Scientist: This site mixes greasy side chains with lysines, histidines and exposed backbone, mostly on loops. How does a small binder cover the nonpolar parts while satisfying the polar ones?

Colleague: That is the problem posed by this pyridoxamine 5'-phosphate oxidase from Bacillaceae. All structures and binding effects here are computed, not measured.

Scientist: The target sequence is: MSKKQNKLSPELVQFLQGERIVSLITQDEEQQPHLSTVSWLLADKNGGSVRIAVGHKAGSVKNIQSNPKIILGVIGSGSSYSICGSATVSEVIHGTMKYRVIDVTVEEVKENIFYGGKVVQNTAFVKTYNAELAEKLDQEVYGLLKRELEHSFR

The starting minibinder, 66 residues long, is: SRFEREAAELYNPEEQKYLQYLDAGFAMFPDFTPEDAVDNFLDGLGSISPERALEMAEFIIERKNQ

Structure prediction before any mutation:
Amino acid sequence: MSKKQNKLSPELVQFLQGERIVSLITQDEEQQPHLSTVSWLLADKNGGSVRIAVGHKAGSVKNIQSNPKIILGVIGSGSSYSICGSATVSEVIHGTMKYRVIDVTVEEVKENIFYGGKVVQNTAFVKTYNAELAEKLDQEVYGLLKRELEHSFR
Amino acid sequence: SRFEREAAELYNPEEQKYLQYLDAGFAMFPDFTPEDAVDNFLDGLGSISPERALEMAEFIIERKNQ
């Protein structure tokens, strides 16, 4: 029996409550696919949306402004998932650095791990720049993502 | 490191902190120009002039390319 998923499961919502390594697939003006990696993510508790912070000049911003269809690739939470959705991009937000928030409306979730496969360990990563600044940026971003969810309607 | 010692000789404490921001910008966004890095952290300039900040960003790139 095939079940269509148009929202994130509770497990994926919990997985996306903080920094993860997630692939973002966008299309440029020539409809060429671009893959980038994002880490500052926050899923809405109802599983209907995911908000992502990026630097204001990230290449994915221009792509989304011209074509809102995106895919998030998640390897974790026991499996591999494709989260298909439509995205909007905020205006520039001024903080310690300049950000944009990508607001993804979830339209379809597919489990796309190979048959007989299961993810048993999540990825880990470190920041390669000043640790005090990294912590400052992380705290600022998650404060921003929480506030943007409350005011995001445009 | 040599970079950090050179920075300490050339830059005051406020500037040394801002150098860490600019360096983080180049680490996060490898394609940044000096202007992009300063623009990314423009609100954190404090008493540093934009022209001085550009020189600081160029200092980073020049040493990384050696």

Colleague: The binder's second helix lies against the target's Tyr129, Asn130, Leu133 and Leu137. The following loop and third helix meet the target's Gly55 to Lys57 and His94 to Lys98. Each round makes substitutions in the template, the best binder so far.

Scientist: True or false: relative to the starting template, Asp36Met/Phe41Met would favor binding.

Colleague: False; it is predicted to disfavor binding strongly. In the template, Asp36 forms a salt bridge with target Lys57, and Phe41 rests on target Met97. The variant gives up a charge and a rigid ring and has no reliable pose, so either loss could matter.

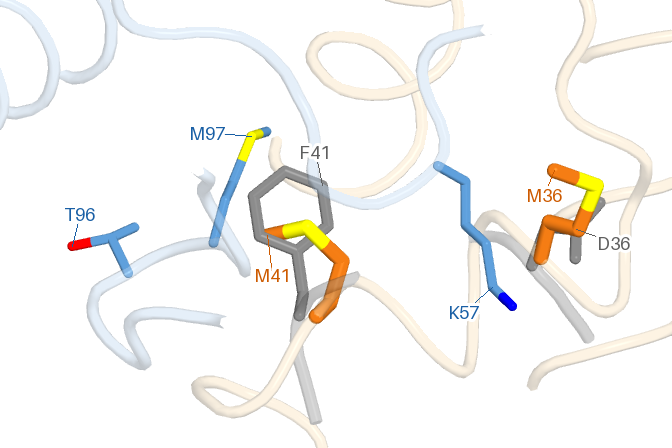
Phe41Met and Asp36Met near target Lys57, Thr96 and Met97, with old side chains gray, new ones orange and target residues blue. These views use one predicted model apiece and draw its polar contacts as dashes; some don't hold up in repeat predictions, and the text doesn't count them.

Scientist: Is Met28Leu/Phe41Ser expected to be affinity-enhancing or affinity-reducing?

Colleague: Expected to be sharply reducing. Met28 lies against target Tyr129 and Leu137. Leucine is shorter and branched, and serine removes the ring that covered target Met97. Lost nonpolar surface is a plausible cause, though the variant cannot be placed with confidence.

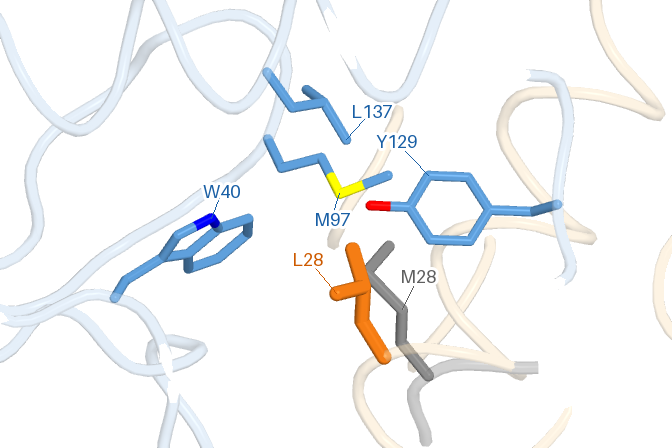
Met28Leu beside target Trp40, Met97, Tyr129 and Leu137.

Scientist: How would you describe the impact of Phe29Glu/Asn40Phe on binding?

Colleague: Very negative, most likely. Phe29, in the binder's loop, covers target Gly55 and Met97, an awkward place to bury a charge. Asn40 touches that methionine and makes a backbone-to-backbone hydrogen bond with target Lys98, which a bulky ring might disturb. No dependable pose emerges to test either idea.

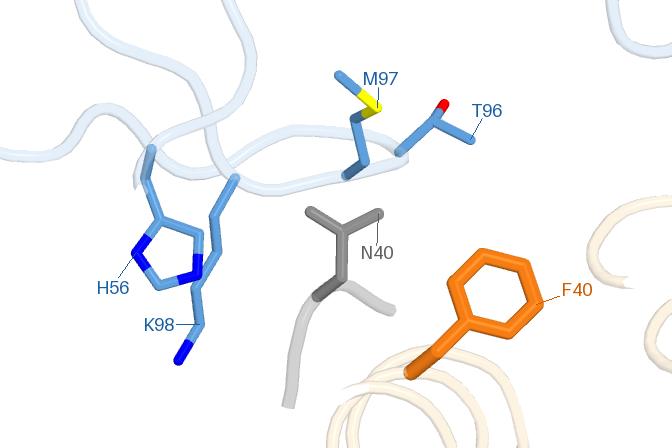
Asn40Phe, laid onto the earlier design's pose, near target His56, Thr96, Met97 and Lys98.

Scientist: True or false: Phe32Tyr/Asp39Glu would improve binding.

Colleague: False; the prediction is weaker binding. Loop residue 32, previously without a steady partner, now leans on target Lys57. Glu39 pairs with target Lys57 and Lys98, whereas Asp39 paired with Lys98 and hydrogen-bonded to target His56. Losing that bond may outweigh the gains, but the contacts don't settle it.

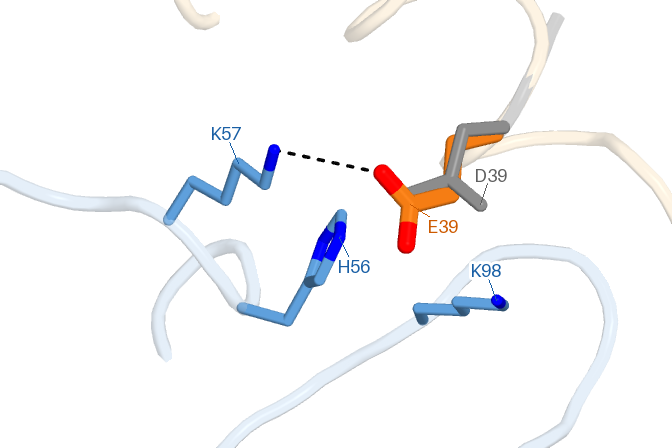
Asp39Glu among target His56, Lys57 and Lys98.

Scientist: Should Phe29Tyr/Gly44Arg enhance or reduce affinity?

Colleague: It is expected to enhance it, and this becomes the template. Tyr29 still covers target Gly55, trades Met97 for Ala58, and hydrogen-bonds to the Gly55 backbone. Arg44, in the third helix, lies against target Thr96, where glycine made no steady contact.

Elsewhere, the binder's Ala27 reaches target Tyr129 and its Met28 reaches target Trp40 and Met97, while its Tyr21 loses a hydrogen bond to target Lys136. A hydroxyl that satisfies exposed backbone seems useful, but the credit belongs to the pair.

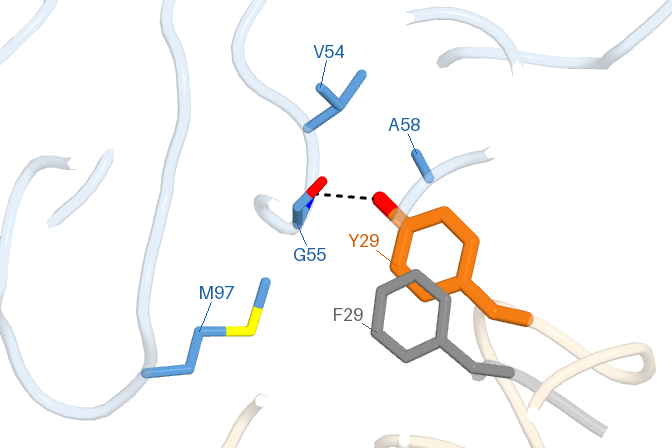
Phe29Tyr beside target Val54, Gly55, Ala58 and Met97.

Scientist: What impact would Ala24Gln/Phe41Trp have?

Colleague: A strongly negative one, most likely. Ala24 sits against target Tyr129, and Phe41 now spans target Thr96 and Met97. Both replacements are larger and may crowd close-fitting surfaces, though the model finds no convincing arrangement.

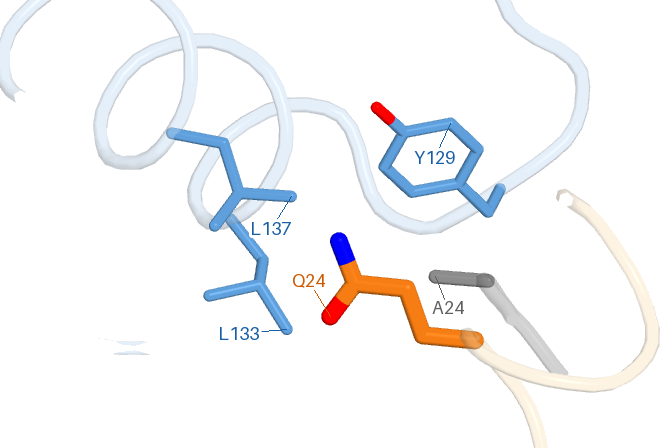
Ala24Gln near target Tyr129, Leu133 and Leu137.

Scientist: True or false: Tyr29Lys/Arg44His would favor binding.

Colleague: False; predicted binding is much worse. Lys29 abandons target Gly55 and Ala58 and lies against target Lys57, another positive side chain. His44 keeps the contact with target Thr96 and bonds to its backbone, while binder Met28 loses target Trp40. The missing tyrosine looks the likelier cause.

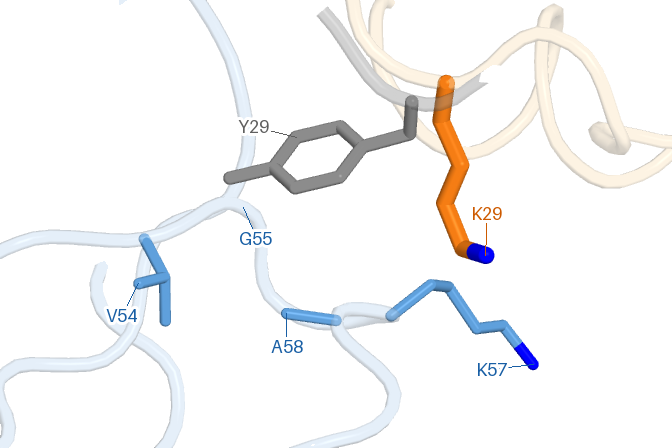
Tyr29Lys near target Val54, Gly55, Lys57 and Ala58.

Scientist: Is Asp36Glu/Arg44Pro expected to raise or lower affinity?

Colleague: Expected to lower it greatly. Glu36 keeps the charge but only grazes target Lys57, so reach may matter too. Pro44 lets go of target Thr96, and proline can distort a helix. Binder Tyr21 regains its bond to target Lys136, but the binder's Met28, Asn40 and Asp43 lose contacts with target Trp40, Met97 and His94, respectively.

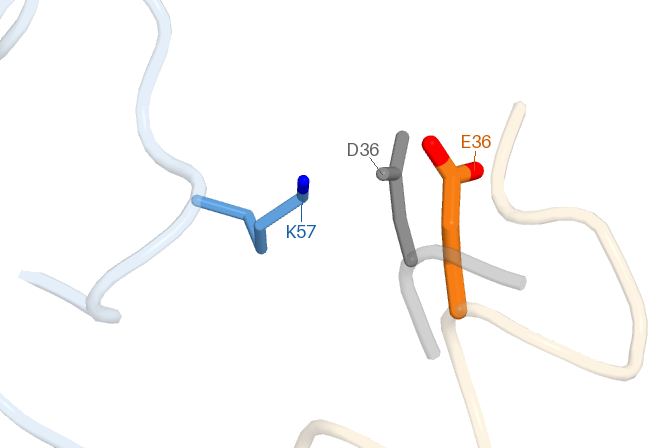
Asp36Glu beside target Lys57.

Scientist: How would you describe the effect of Met28Leu/Phe32Asp?

Colleague: Very negative, most likely, with no trustworthy pose. In this template Met28 touches target Trp40, Met97, Tyr129 and Leu137, and Phe32 rests on target Lys57. Aspartate might attract that lysine but cannot cover its hydrocarbon stem. Leucine may fit less well than flexible methionine, although both rounds containing it carry another substitution.

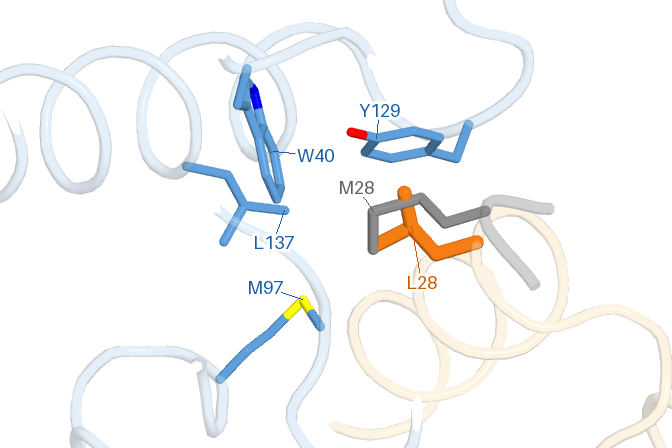
Met28Leu among target Trp40, Met97, Tyr129 and Leu137.

Scientist: True or false: Tyr29Ser/Phe32Gln would strengthen binding.

Colleague: False; it is predicted to weaken it greatly. Both loop rings go, and neither replacement holds the target steadily. Serine has a hydroxyl but presumably lacks the reach to bond with target Gly55. The binder's Asn40 and Arg44 also slip off target Met97 and Thr96.

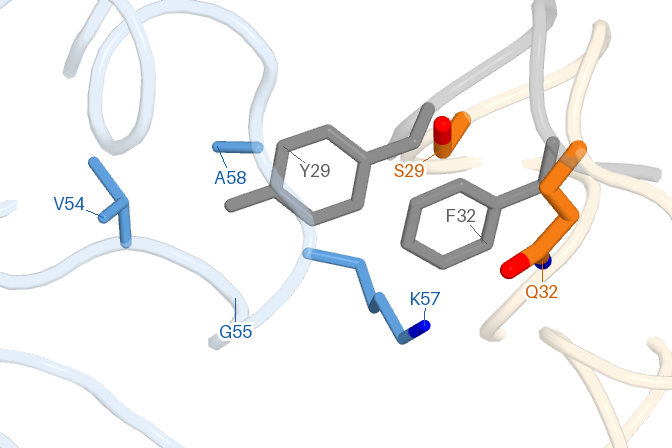
Tyr29Ser and Phe32Gln near target Val54, Gly55, Lys57 and Ala58.

Scientist: Would Ala27Met/Asp43Gln be affinity-enhancing or affinity-reducing?

Colleague: Expected to be strongly reducing. Met27 touches target Tyr129 as alanine did, while Gln43 touches target His94 without aspartate's hydrogen bond. Binder Gln20 gains a bond to target Asn130, but binder Asp39 loses its bond to target His56, and packing on target Trp40 and Thr96 thins. Binder Arg44 also approaches target Lys136, a like charge. The whole interface may have shifted.

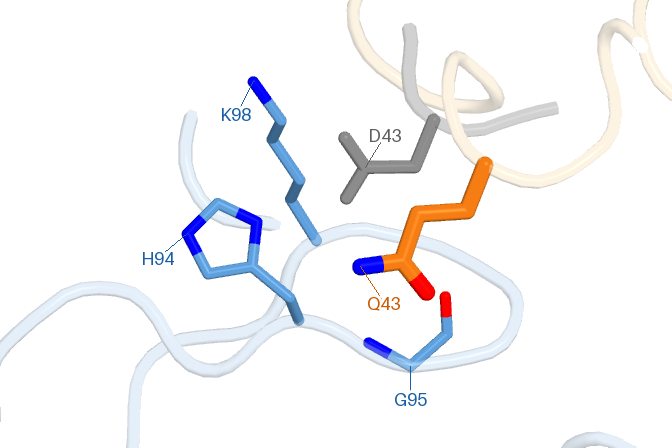
Asp43Gln near target His94, Gly95 and Lys98.

Scientist: And the impact of Gln20Tyr/Phe41Tyr?

Colleague: Very negative, most likely. Gln20, in the second helix, only brushes target Asn130 and Leu133, and tyrosine adds bulk there. Tyr41 adds a hydroxyl to the ring lying on target Thr96 and Met97. The pose is too uncertain to say which matters.

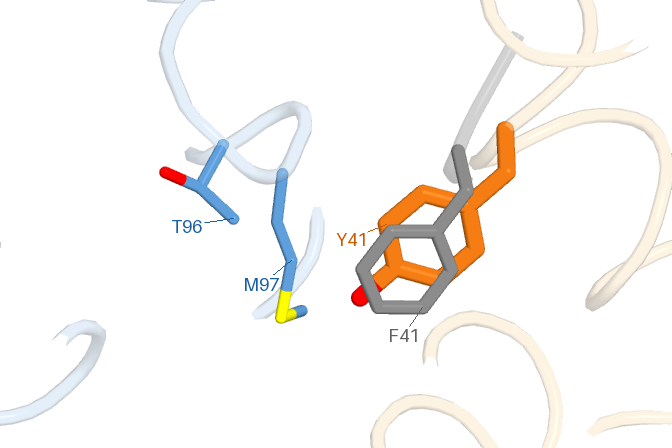
Phe41Tyr beside target Thr96 and Met97.

Scientist: True or false: Gln20Ile/Asn40Leu would favor binding.

Colleague: True, by the prediction, and it becomes the template. Ile20 settles against target Asn130, which glutamine hardly reached. Leu40 keeps the contact with target Met97 and the backbone bond to target Lys98, and extends onto target Gly55 and His56.

Next door, binder Asp39 gains packing on target His56 and a salt bridge to target Lys57, although binder Met28 leaves target Trp40. Leucine, close to asparagine in size but nonpolar, plausibly fills the space between the two target loops. Its share cannot be separated from isoleucine's.

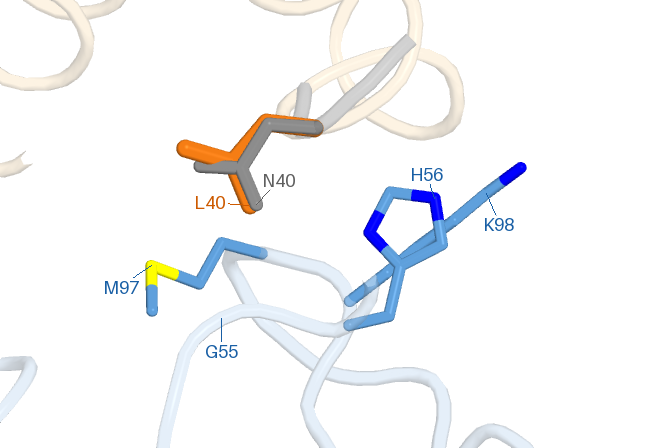
Asn40Leu among target Gly55, His56, Met97 and Lys98.

Scientist: Is Ala27Ser/Asp36Val expected to enhance or reduce affinity?

Colleague: Expected to reduce it sharply, leaving no credible pose. Serine puts a polar group where alanine meets target Tyr129. Valine cannot form aspartate's salt bridge with target Lys57, and it is also less comfortable in a helix.

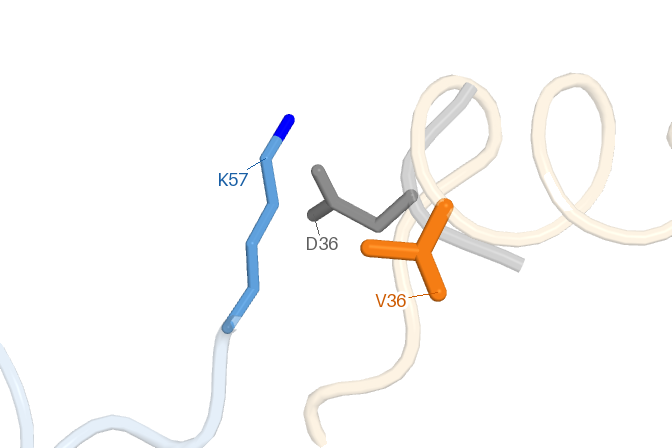
Asp36Val, laid onto the earlier design's pose, beside target Lys57.

Scientist: How would Leu40Pro/Arg44Gln affect binding?

Colleague: Very negatively, most likely. Proline lacks a backbone amide hydrogen and strains helices, just where Leu40 bonds to the backbone of target Lys98. Glutamine shortens Arg44, which in this template lies on target Thr96 and bonds to the backbone of target Gly95. With no reliable pose, these remain inferences.

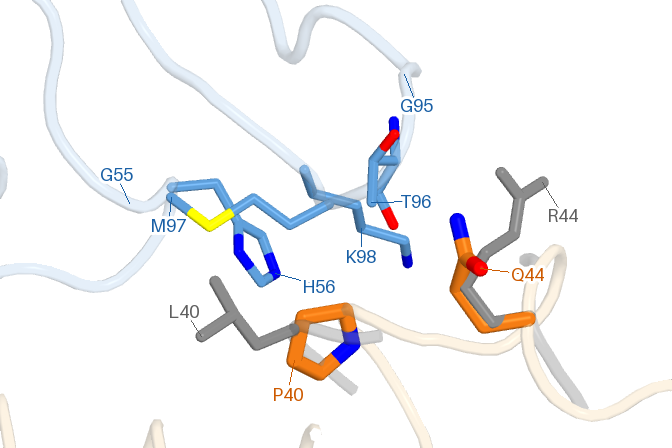
Leu40Pro and Arg44Gln, laid onto the earlier design's pose, near target Gly55, His56 and Gly95 to Lys98.

Scientist: True or false: Asp39Trp/Leu42Val would help binding.

Colleague: False; it is predicted to hinder it. Asp39 bonds to target His56 and pairs with target Lys57 and Lys98, whereas tryptophan merely skims His56 and Lys98. Shortening Leu42 to valine also loosens its contact with that last lysine. This positive patch seems to prefer a compact acid to a large ring.

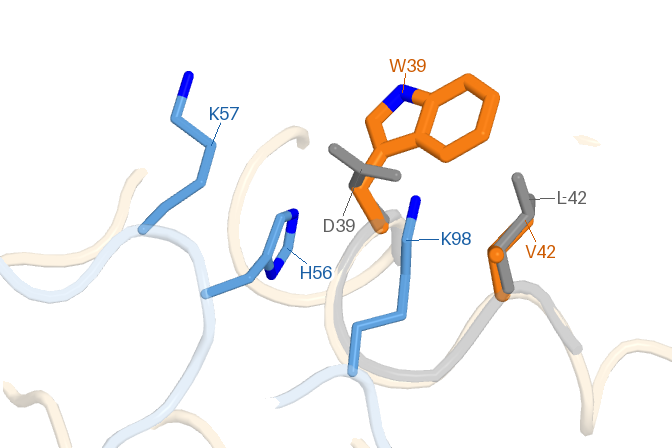
Asp39Trp and Leu42Val near target His56, Lys57 and Lys98.

Scientist: Should Asp39Glu/Leu40Phe raise or lower affinity?

Colleague: It is expected to lower it greatly, and the variant has no settled placement. Both substitutions keep the chemical character but add size beside target His56 and Lys98. Each also appeared in an earlier losing pair, which suggests limited room without proving it.

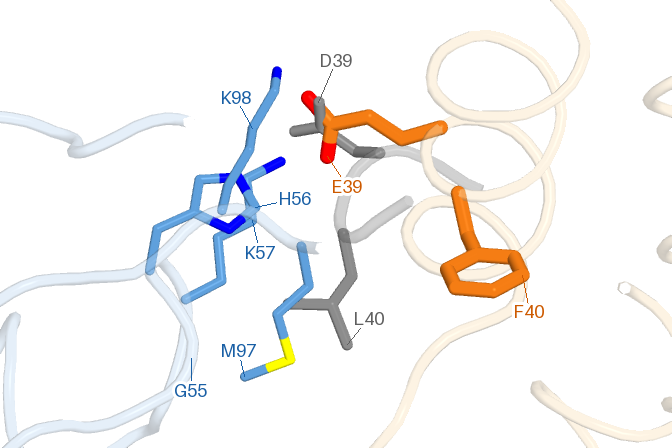
Leu40Phe and Asp39Glu, laid onto the earlier design's pose, near target Gly55, His56, Lys57, Met97 and Lys98.

Scientist: What is the impact of Phe41Tyr/Asp43Asn?

Colleague: Negative, most likely. Tyr41 keeps phenylalanine's contacts with target Thr96 and Met97, so the hydroxyl can be accommodated. Asn43 loses the charge and swaps the hydrogen bond with target His94 for one to the backbone of target Gly95. That may be the cost, though neither substitution is isolated.

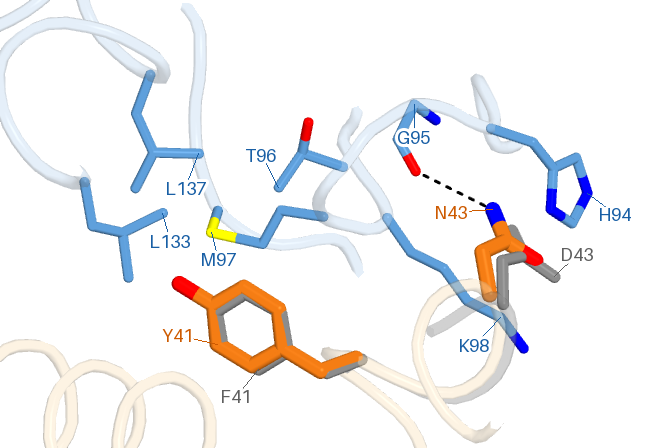
Phe41Tyr and Asp43Asn near target His94 to Lys98, Leu133 and Leu137.

Scientist: Which design comes out best overall?

Colleague: The one carrying Gln20Ile/Phe29Tyr/Asn40Leu/Gly44Arg. It is predicted to bind far better than the start, with a confidently modelled interface.

Its sequence is: SRFEREAAELYNPEEQKYLIYLDAGFAMYPDFTPEDAVDLFLDRLGSISPERALEMAEFIIERKNQ

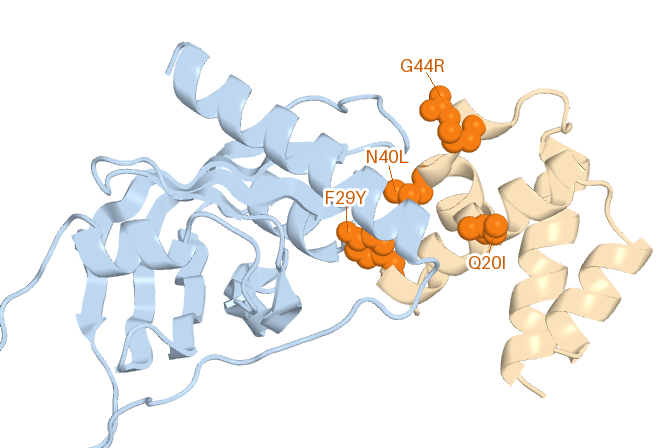
The whole final complex, with the target pale blue, the binder pale orange and side chains that differ from the start as orange spheres.

Scientist: So what does this target want from a binder?

Colleague: The predictions favor nonpolar side chains of the right size around target Met97: the binder's Met28, Leu40 and Phe41, with position 40 also bonding backbone to backbone with target Lys98. On the second helix, they favor small Ala24 and Ala27 against target Tyr129, with Ile20 and Tyr21 on target Asn130 and Leu133.

In the binder's loop, they favor rings: Tyr29 to cover and hydrogen-bond target Gly55, and Phe32 on target Lys57. Along the third helix, they favor short acids, with Asp36 facing target Lys57, Asp39 meeting target His56 and both lysines, and Asp43 facing target His94. Leu42 and Arg44 add contact with target Lys98 and Thr96.

They disfavor lengthening or neutralizing those aspartates, stripping the loop's rings, enlarging the alanines or Leu40, replacing Met28 or Phe41, and putting proline in the third helix. Because every round changes a pair, these preferences are firmer as a pattern than at any single position.